Our target was a KTSC domain-containing protein: MYSYELYLNILITINKYIMNIKVSNLVSDSGNNIANQFSIRTPKGRYFQSYDSMIAFVPYHGLIKLDATYWDYSRTTSKYRNKFLGLTTDQIKQRIKDKTIKLTNLNK

The starting nanobody, numbered sequentially along its chain, was: QLQLQESGPGLVKPSETLSLTCTVSGGSITSVFYDWSWIRQPPGKGLEWIGHIWNGVAPEYNPSLENRVTISVDTSKNQFSLKLSSVTAADTAVYYCARQRFSYFDPSAIDYRGQGTLVTVSS

Backbone model:
Amino acid sequence: MYSYELYLNILITINKYIMNIKVSNLVSDSGNNIANQFSIRTPKGRYFQSYDSMIAFVPYHGLIKLDATYWDYSRTTSKYRNKFLGLTTDQIKQRIKDKTIKLTNLNK
Amino acid sequence: QLQLQESGPGLVKPSETLSLTCTVSGGSITSVFYDWSWIRQPPGKGLEWIGHIWNGVAPEYNPSLENRVTISVDTSKNQFSLKLSSVTAADTAVYYCARQRFSYFDPSAIDYRGQGTLVTVSS
Repeated sequence: MYSYELYLNILITINKYIMNIKVSNLVSDSGNNIANQFSIRTPKGRYFQSYDSMIAFVPYHGLIKLDATYWDYSRTTSKYRNKFLGLTTDQIKQRIKDKTIKLTNLNK
Repeated sequence: QLQLQESGPGLVKPSETLSLTCTVSGGSITSVFYDWSWIRQPPGKGLEWIGHIWNGVAPEYNPSLENRVTISVDTSKNQFSLKLSSVTAADTAVYYCARQRFSYFDPSAIDYRGQGTLVTVSS
């Protein structure tokens, strides 16, 4: 049996769902919603928003982007930014320095 | 080499909660490049996507199940879990955990899958 045909229904369902813009809370390890910390899925990638500020963008293609003003704004922002990216603050700083993470204006 | 292994009870009573854990070895569940998925196959039927979780923080669920489903992670154990509440006989299936790349138009996007575990819902 070819795995291609078995997974096609799954891919069609996911693609229909993923192509819409959806806002949801980040969840803790136990699955509970984290207040004021949001994942925004778009057709081009995922944004992390903390309160009213866009903090990060993980594109499906290309480099991770961080908002130049707010990316390290507070301990709360940094905590959930790190959880969202799966990176420590030191790793993020190094990648900004070596330009594998790009600082930009995500809050126009 | 990445490996995924499902574990949990094979028999669940109606109205109770089905609970499964996927243990991942040979790779981290916190990679931004992958979704970590639960899928199932009822006897004699095709595969059904239950949901996935991105990077431990962004779960997404099949709308037909979302009122009953929770997917969560334990990053210290490199595991992700499924809870499906209020089960009926219709939830009897082989349950698989899987890794999925971001390539949503590529049928090979699901590149690793566990062996599957049969869960029977029965009195």

All the structures and outcomes here were computed, not measured.

We began with I110V, in the binder's CDR3 loop, where isoleucine rested against target Y7 and I10. Following this mutation, the nanobody was predicted to bind more strongly, and it became the working design. Valine kept those partners and added target L11, so the shorter side chain perhaps settled more comfortably into this hydrophobic patch.

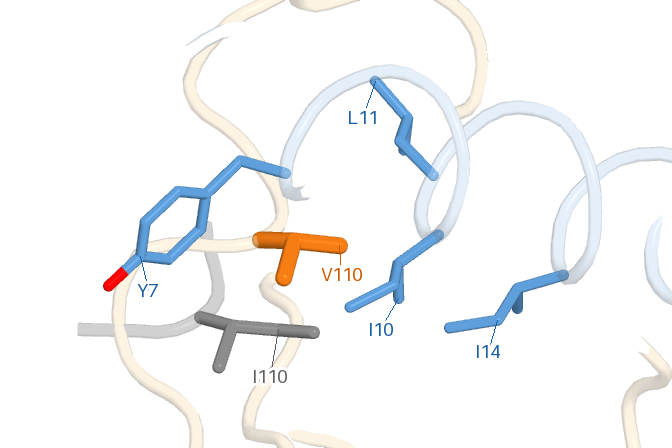
I110V is shown with the old side chain in gray, the new one in orange, and target Y7, I10, L11 and I14 in blue. The close-ups each come from a single predicted structure, whose polar contacts are dashed; the text goes by what most predictions agree on, which may be fewer bonds.

The next candidate was V32I+Q100S+S103G. In CDR1, V32 touched target V58 and L85. In CDR3, Q100 lay against target I14 and hydrogen-bonded to N15, while S103 had no steady partner. The combination improved predicted affinity and was carried forward.

I32 kept only target L85, S100 had no lasting contact, and G103 grazed target Y60. But look at what happened in CDR2. The backbone hydrogen bond to target V27 passed from binder V57 to G56, and binder A58 paired its backbone with target N25. That new register may have helped, although this candidate alone could not tell us which mutation mattered.

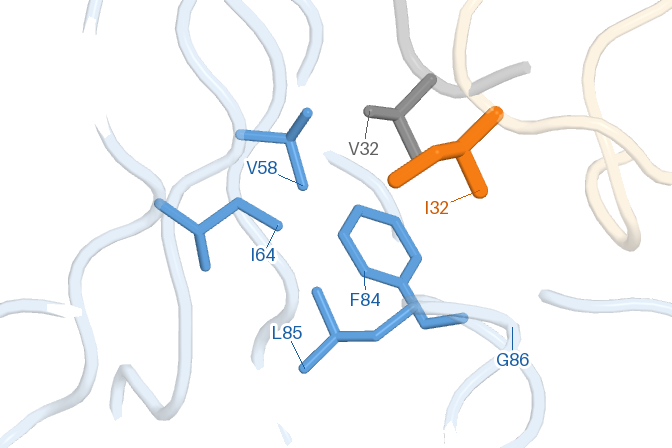
V32I is shown with target V58, I64, F84, L85 and G86.

Then G103S put serine back in CDR3, where glycine had just brushed target Y60. The predicted outcome for binding was a decline. Serine made fuller contact with Y60, so more contact was no guarantee of a gain. Glycine's small size or backbone freedom probably suited the loop better.

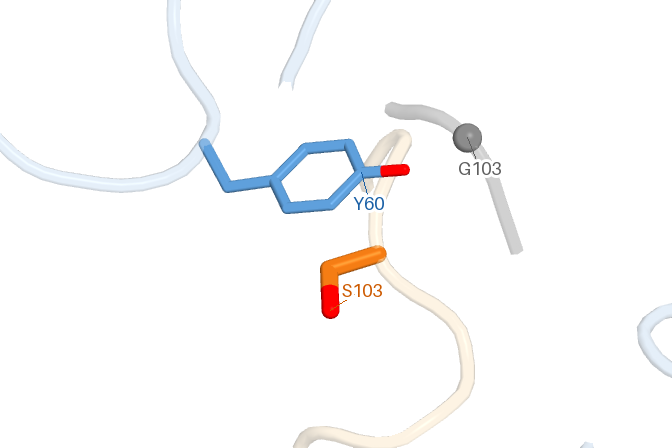
G103S appears beside target Y60, with the old binder overlaid on the new pose.

What about S31N, at a CDR1 position with no stable target contact? Under this mutation, predicted affinity went down. Asparagine found no partner either, but the pose shifted and CDR2 slipped back to its old register, with V57 bonded to target V27. That slip may have been the cost, though nothing in the local contacts explained it.

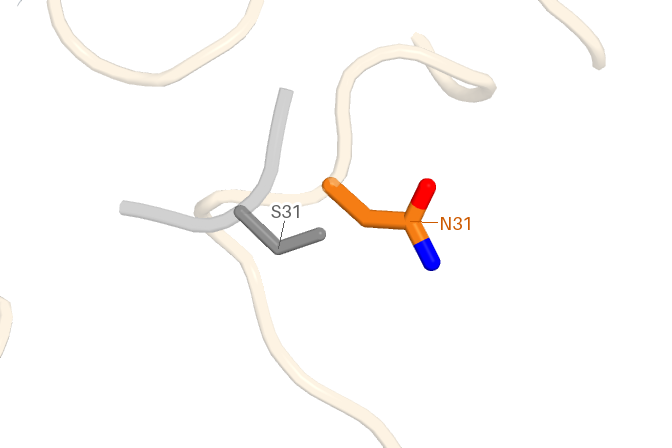
S31N is shown with no target residue near enough to draw.

Next came N55M+V57S+F102L. In CDR2, N55 hydrogen-bonded to the backbone of target K83 and F84, and V57 sat against target S39 and F84. In CDR3, F102 lay on target R46, V58 and Y60. The prediction was a large regression from the working design.

M55 lost its hold, S57 only skimmed target S24 and V27, and L102 met target N15, I18 and Y60. Binder A58 also lost its bond to target N25. Methionine cannot reproduce an amide's hydrogen bonds, which was one plausible cause, but the mutations were not separated.

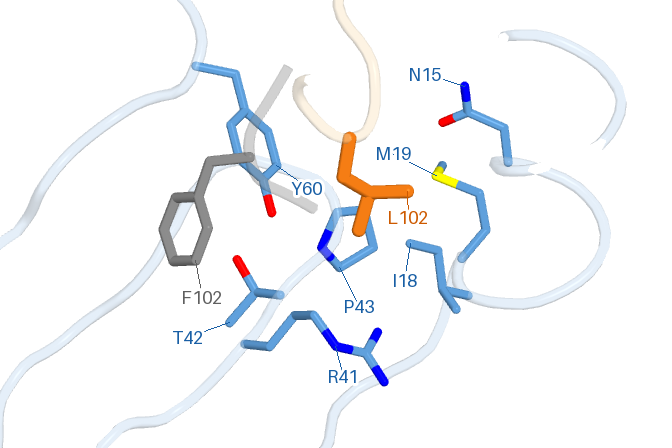
F102L appears among target N15, I18, R41 and Y60, with the old binder overlaid on the new pose.

G103F placed an aromatic ring at the CDR3 glycine that grazed target Y60. By prediction, this was a major setback. Phenylalanine did lie against target Y60 and H61, but as with serine, the added contact apparently could not make up for losing glycine.

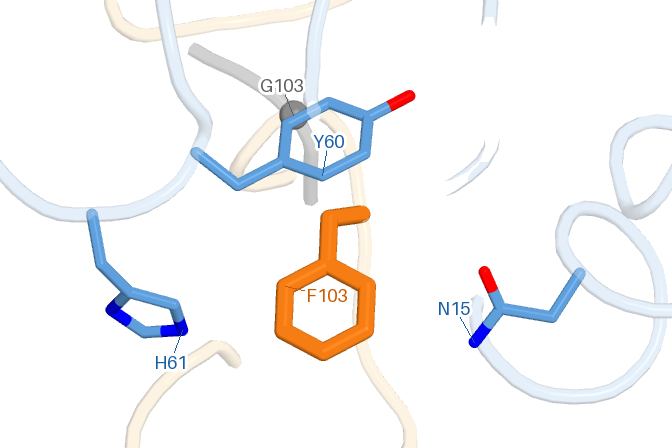
G103F is shown with target N15, Y60 and H61.

Staying in CDR3, we came to F102M+G103E+D106E. F102 had rested on target R46, V58 and Y60, G103 had brushed Y60, and D106 had no regular partner. Following these mutations, the nanobody was expected to bind more weakly.

M102 kept target Y60 but traded R46 and V58 for I18 and R41. E103 touched target Y60 and hydrogen-bonded to H61, while E106 scarcely reached target L11. Losing either the ring or the glycine could have outweighed the new bond.

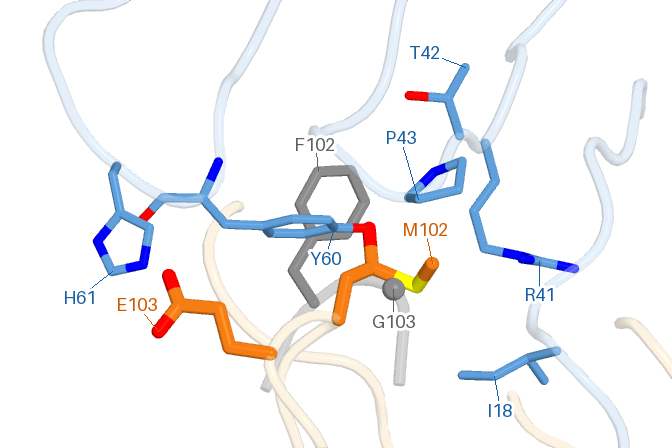
F102M+G103E appears with target I18, R41, Y60 and H61, with the old binder overlaid on the new pose.

Now consider H52Y, at a CDR2 histidine that only lightly touched target R46. It weakened predicted affinity. Tyrosine reached target I18 and hydrogen-bonded to R41 and R46, which sounds attractive, but the pose moved. Making room for the larger ring may have compromised the fit elsewhere.

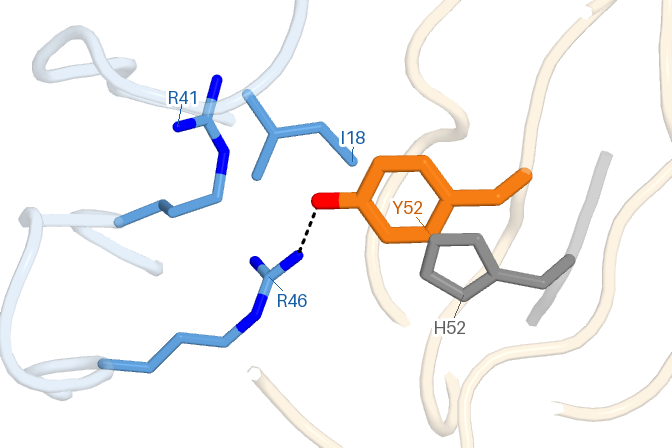
H52Y is shown with target I18, R41 and R46.

Another candidate carried N55V+A58W+F105Y. In CDR2, N55 bonded to the backbone of target K83 and F84, and A58 to that of target N25. In CDR3, F105 leaned on target I18. The computed outcome was a steep decline. No reliable pose emerged, so there were no new contacts to interpret. Removing the amide or crowding CDR2 with tryptophan might have been responsible.

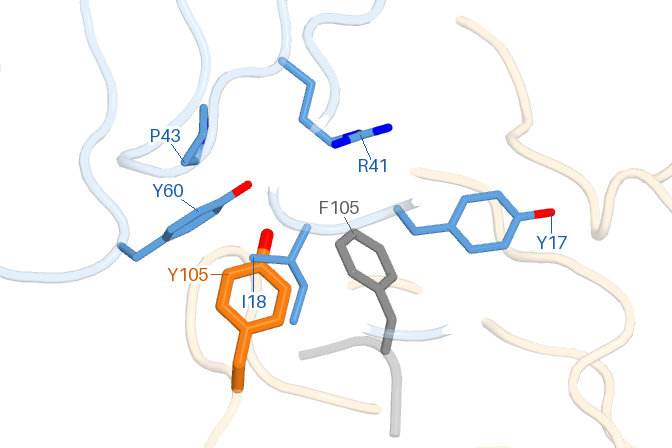
F105Y appears near target Y17, I18, R41 and Y60, with the variant overlaid on the earlier design's pose.

E60W replaced a CDR2 glutamate that lay against target K22 and formed salt bridges with R41 and R46. Under this mutation, predicted affinity fell sharply, and the binder could not be placed with confidence. The likely reason was that a bulky, neutral ring could not stand in for a negative charge among those basic side chains.

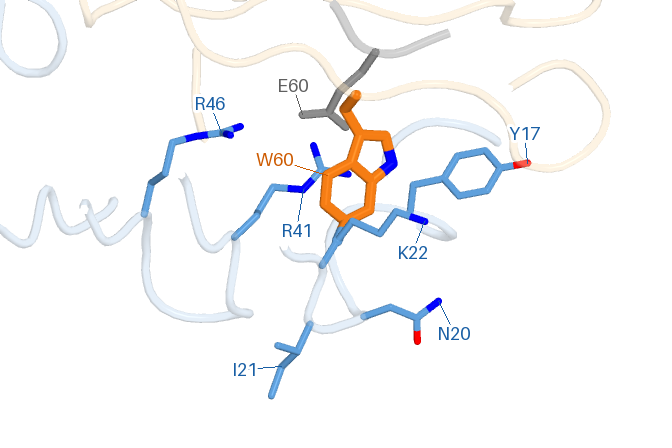
E60W is shown with target Y17, K22, R41 and R46.

G103N returned us to the CDR3 glycine at the edge of target Y60. This was modelled as a large regression from the working design. Asparagine contacted target M19 instead. Small, aromatic and amide side chains had now all fared worse here, suggesting that the loop needed a shape most easily reached with glycine.

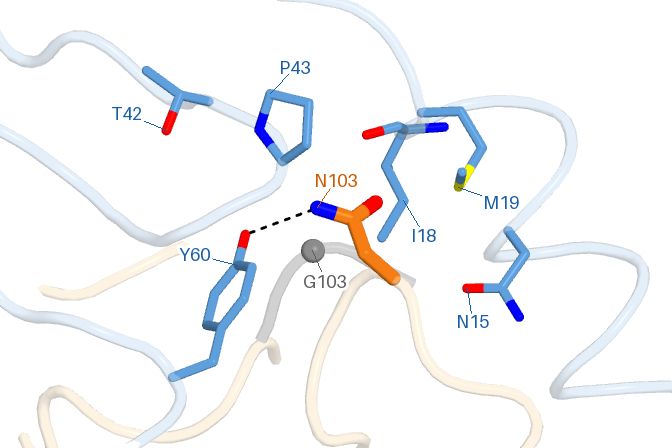
G103N appears with target N15, I18, M19 and Y60, with the old binder overlaid on the new pose.

V57A trimmed the CDR2 valine that sat on target S39 and F84. The prediction made it a severe setback. Alanine touched target K83 and took over the backbone bond to V27, while the pairing through binder G56 and A58 disappeared. Valine's branched side chain, which favors extended backbones, may have helped hold that register.

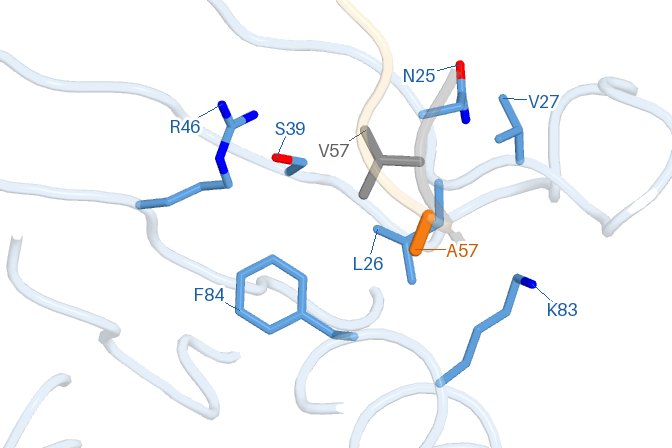
V57A is shown with target N25, V27, S39, K83 and F84.

Next door, A58S added a hydroxyl to the alanine whose backbone paired with target N25. Following this mutation, modelled binding was weaker. Serine hydrogen-bonded to target S39 and R46, but the pose shifted and CDR2 returned to its old register. The new polar bonds seemed a poor trade for the backbone pairing.

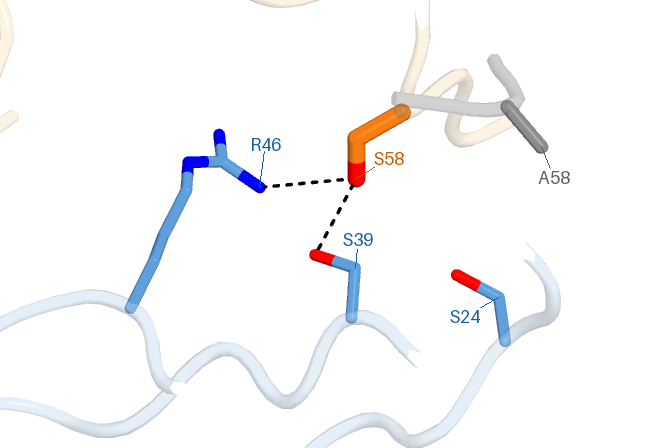
A58S appears with target S24, S39 and R46, with the old binder overlaid on the new pose.

Further along CDR2, Y61V replaced a tyrosine with no persistent target contact. It lowered predicted affinity. Valine just grazed target Y17, the binder moved, and G56 and A58 lost their backbone bonds to the target. Perhaps the tyrosine had supported the loop from within the nanobody.

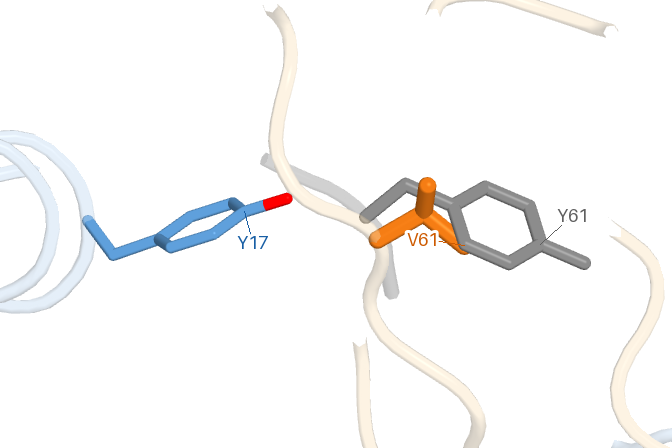
Y61V is shown beside target Y17.

Then I32V restored the original CDR1 residue, where isoleucine touched target L85. The expected outcome for binding was a decline. Valine contacted target V58 as well as L85, yet CDR2 reverted to its starting register. This isolated a part of the earlier combination, and suggested that isoleucine helped by positioning the neighboring loop.

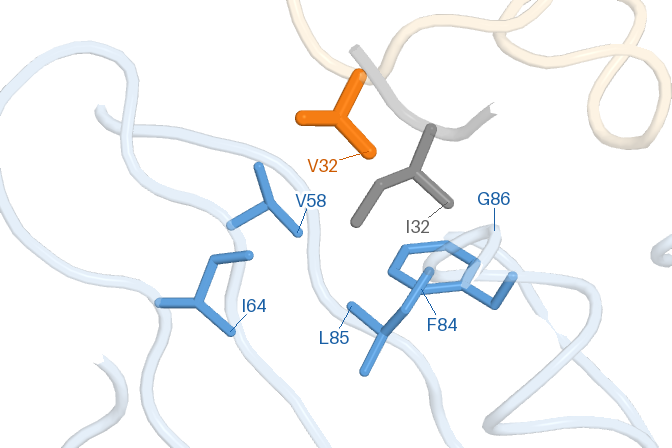
I32V is shown with target V58, I64, F84, L85 and G86.

R101P put proline into CDR3, in place of an arginine with no steady partner on the target. Under this mutation, predicted affinity went up, and the candidate became the working design. Proline had no steady partner either, but the pose shifted, binder F102 gained target P59, and framework W49 left target Y17. Proline may have stiffened the loop in a useful shape, or removing a positive charge may have helped near a basic surface.

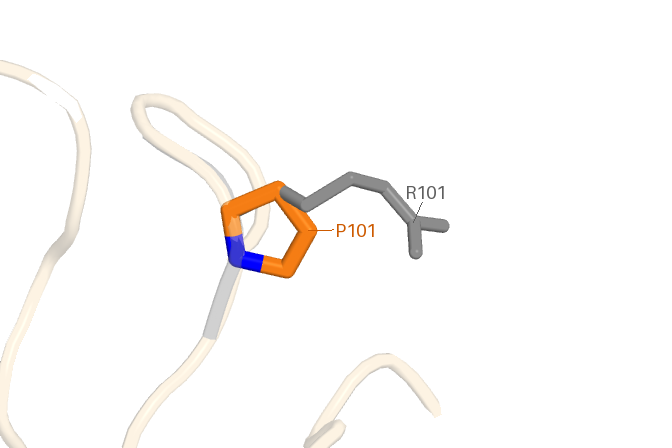
R101P is shown with no target residue close enough to draw.

That left V32I+Q100S+R101P+S103G+I110V as the best design overall, predicted to bind far better than the start and with a confidently modelled interface: QLQLQESGPGLVKPSETLSLTCTVSGGSITSIFYDWSWIRQPPGKGLEWIGHIWNGVAPEYNPSLENRVTISVDTSKNQFSLKLSSVTAADTAVYYCARSPFGYFDPSAVDYRGQGTLVTVSS

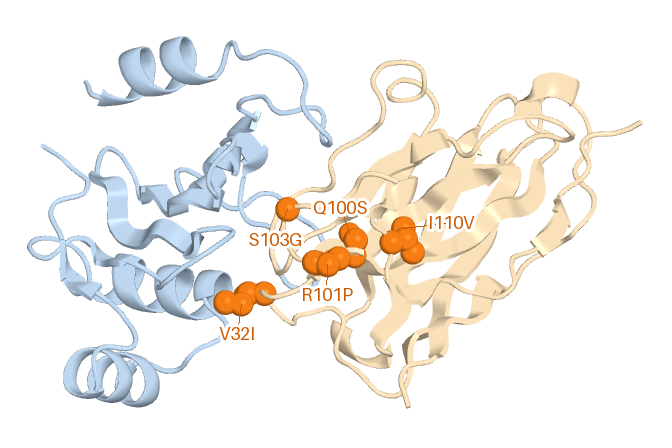
The whole final complex shows the target in pale blue, the binder in pale orange, and the side chains that differ from the start as orange spheres.

So what did this target want from a binder? The predictions favored an interface carried largely by CDR2, with G56 and A58 pairing backbone to backbone with target V27 and N25. Around them, they favored an amide at binder position 55 for the backbone of target K83 and F84, a branched valine at 57 against target S39, and an acid at 60 for target R41 and R46. Aromatic rings added packing, with binder W54 on target R46 and F84, binder F102 on target R46 and V58 through Y60, and binder F105 on target R41, though none was tested alone.

The predictions also favored residues that seemed to shape the binder's loops: isoleucine at 32 against target L85, tyrosine at 61, proline at 101 and glycine at 103. Valine at 110 helped early but was absent from the final interface. What they argued against was giving position 103 a side chain, swapping the acid at 60 for a bulky ring, trimming V57, or gaining side-chain contacts at the expense of the CDR2 backbone pairing.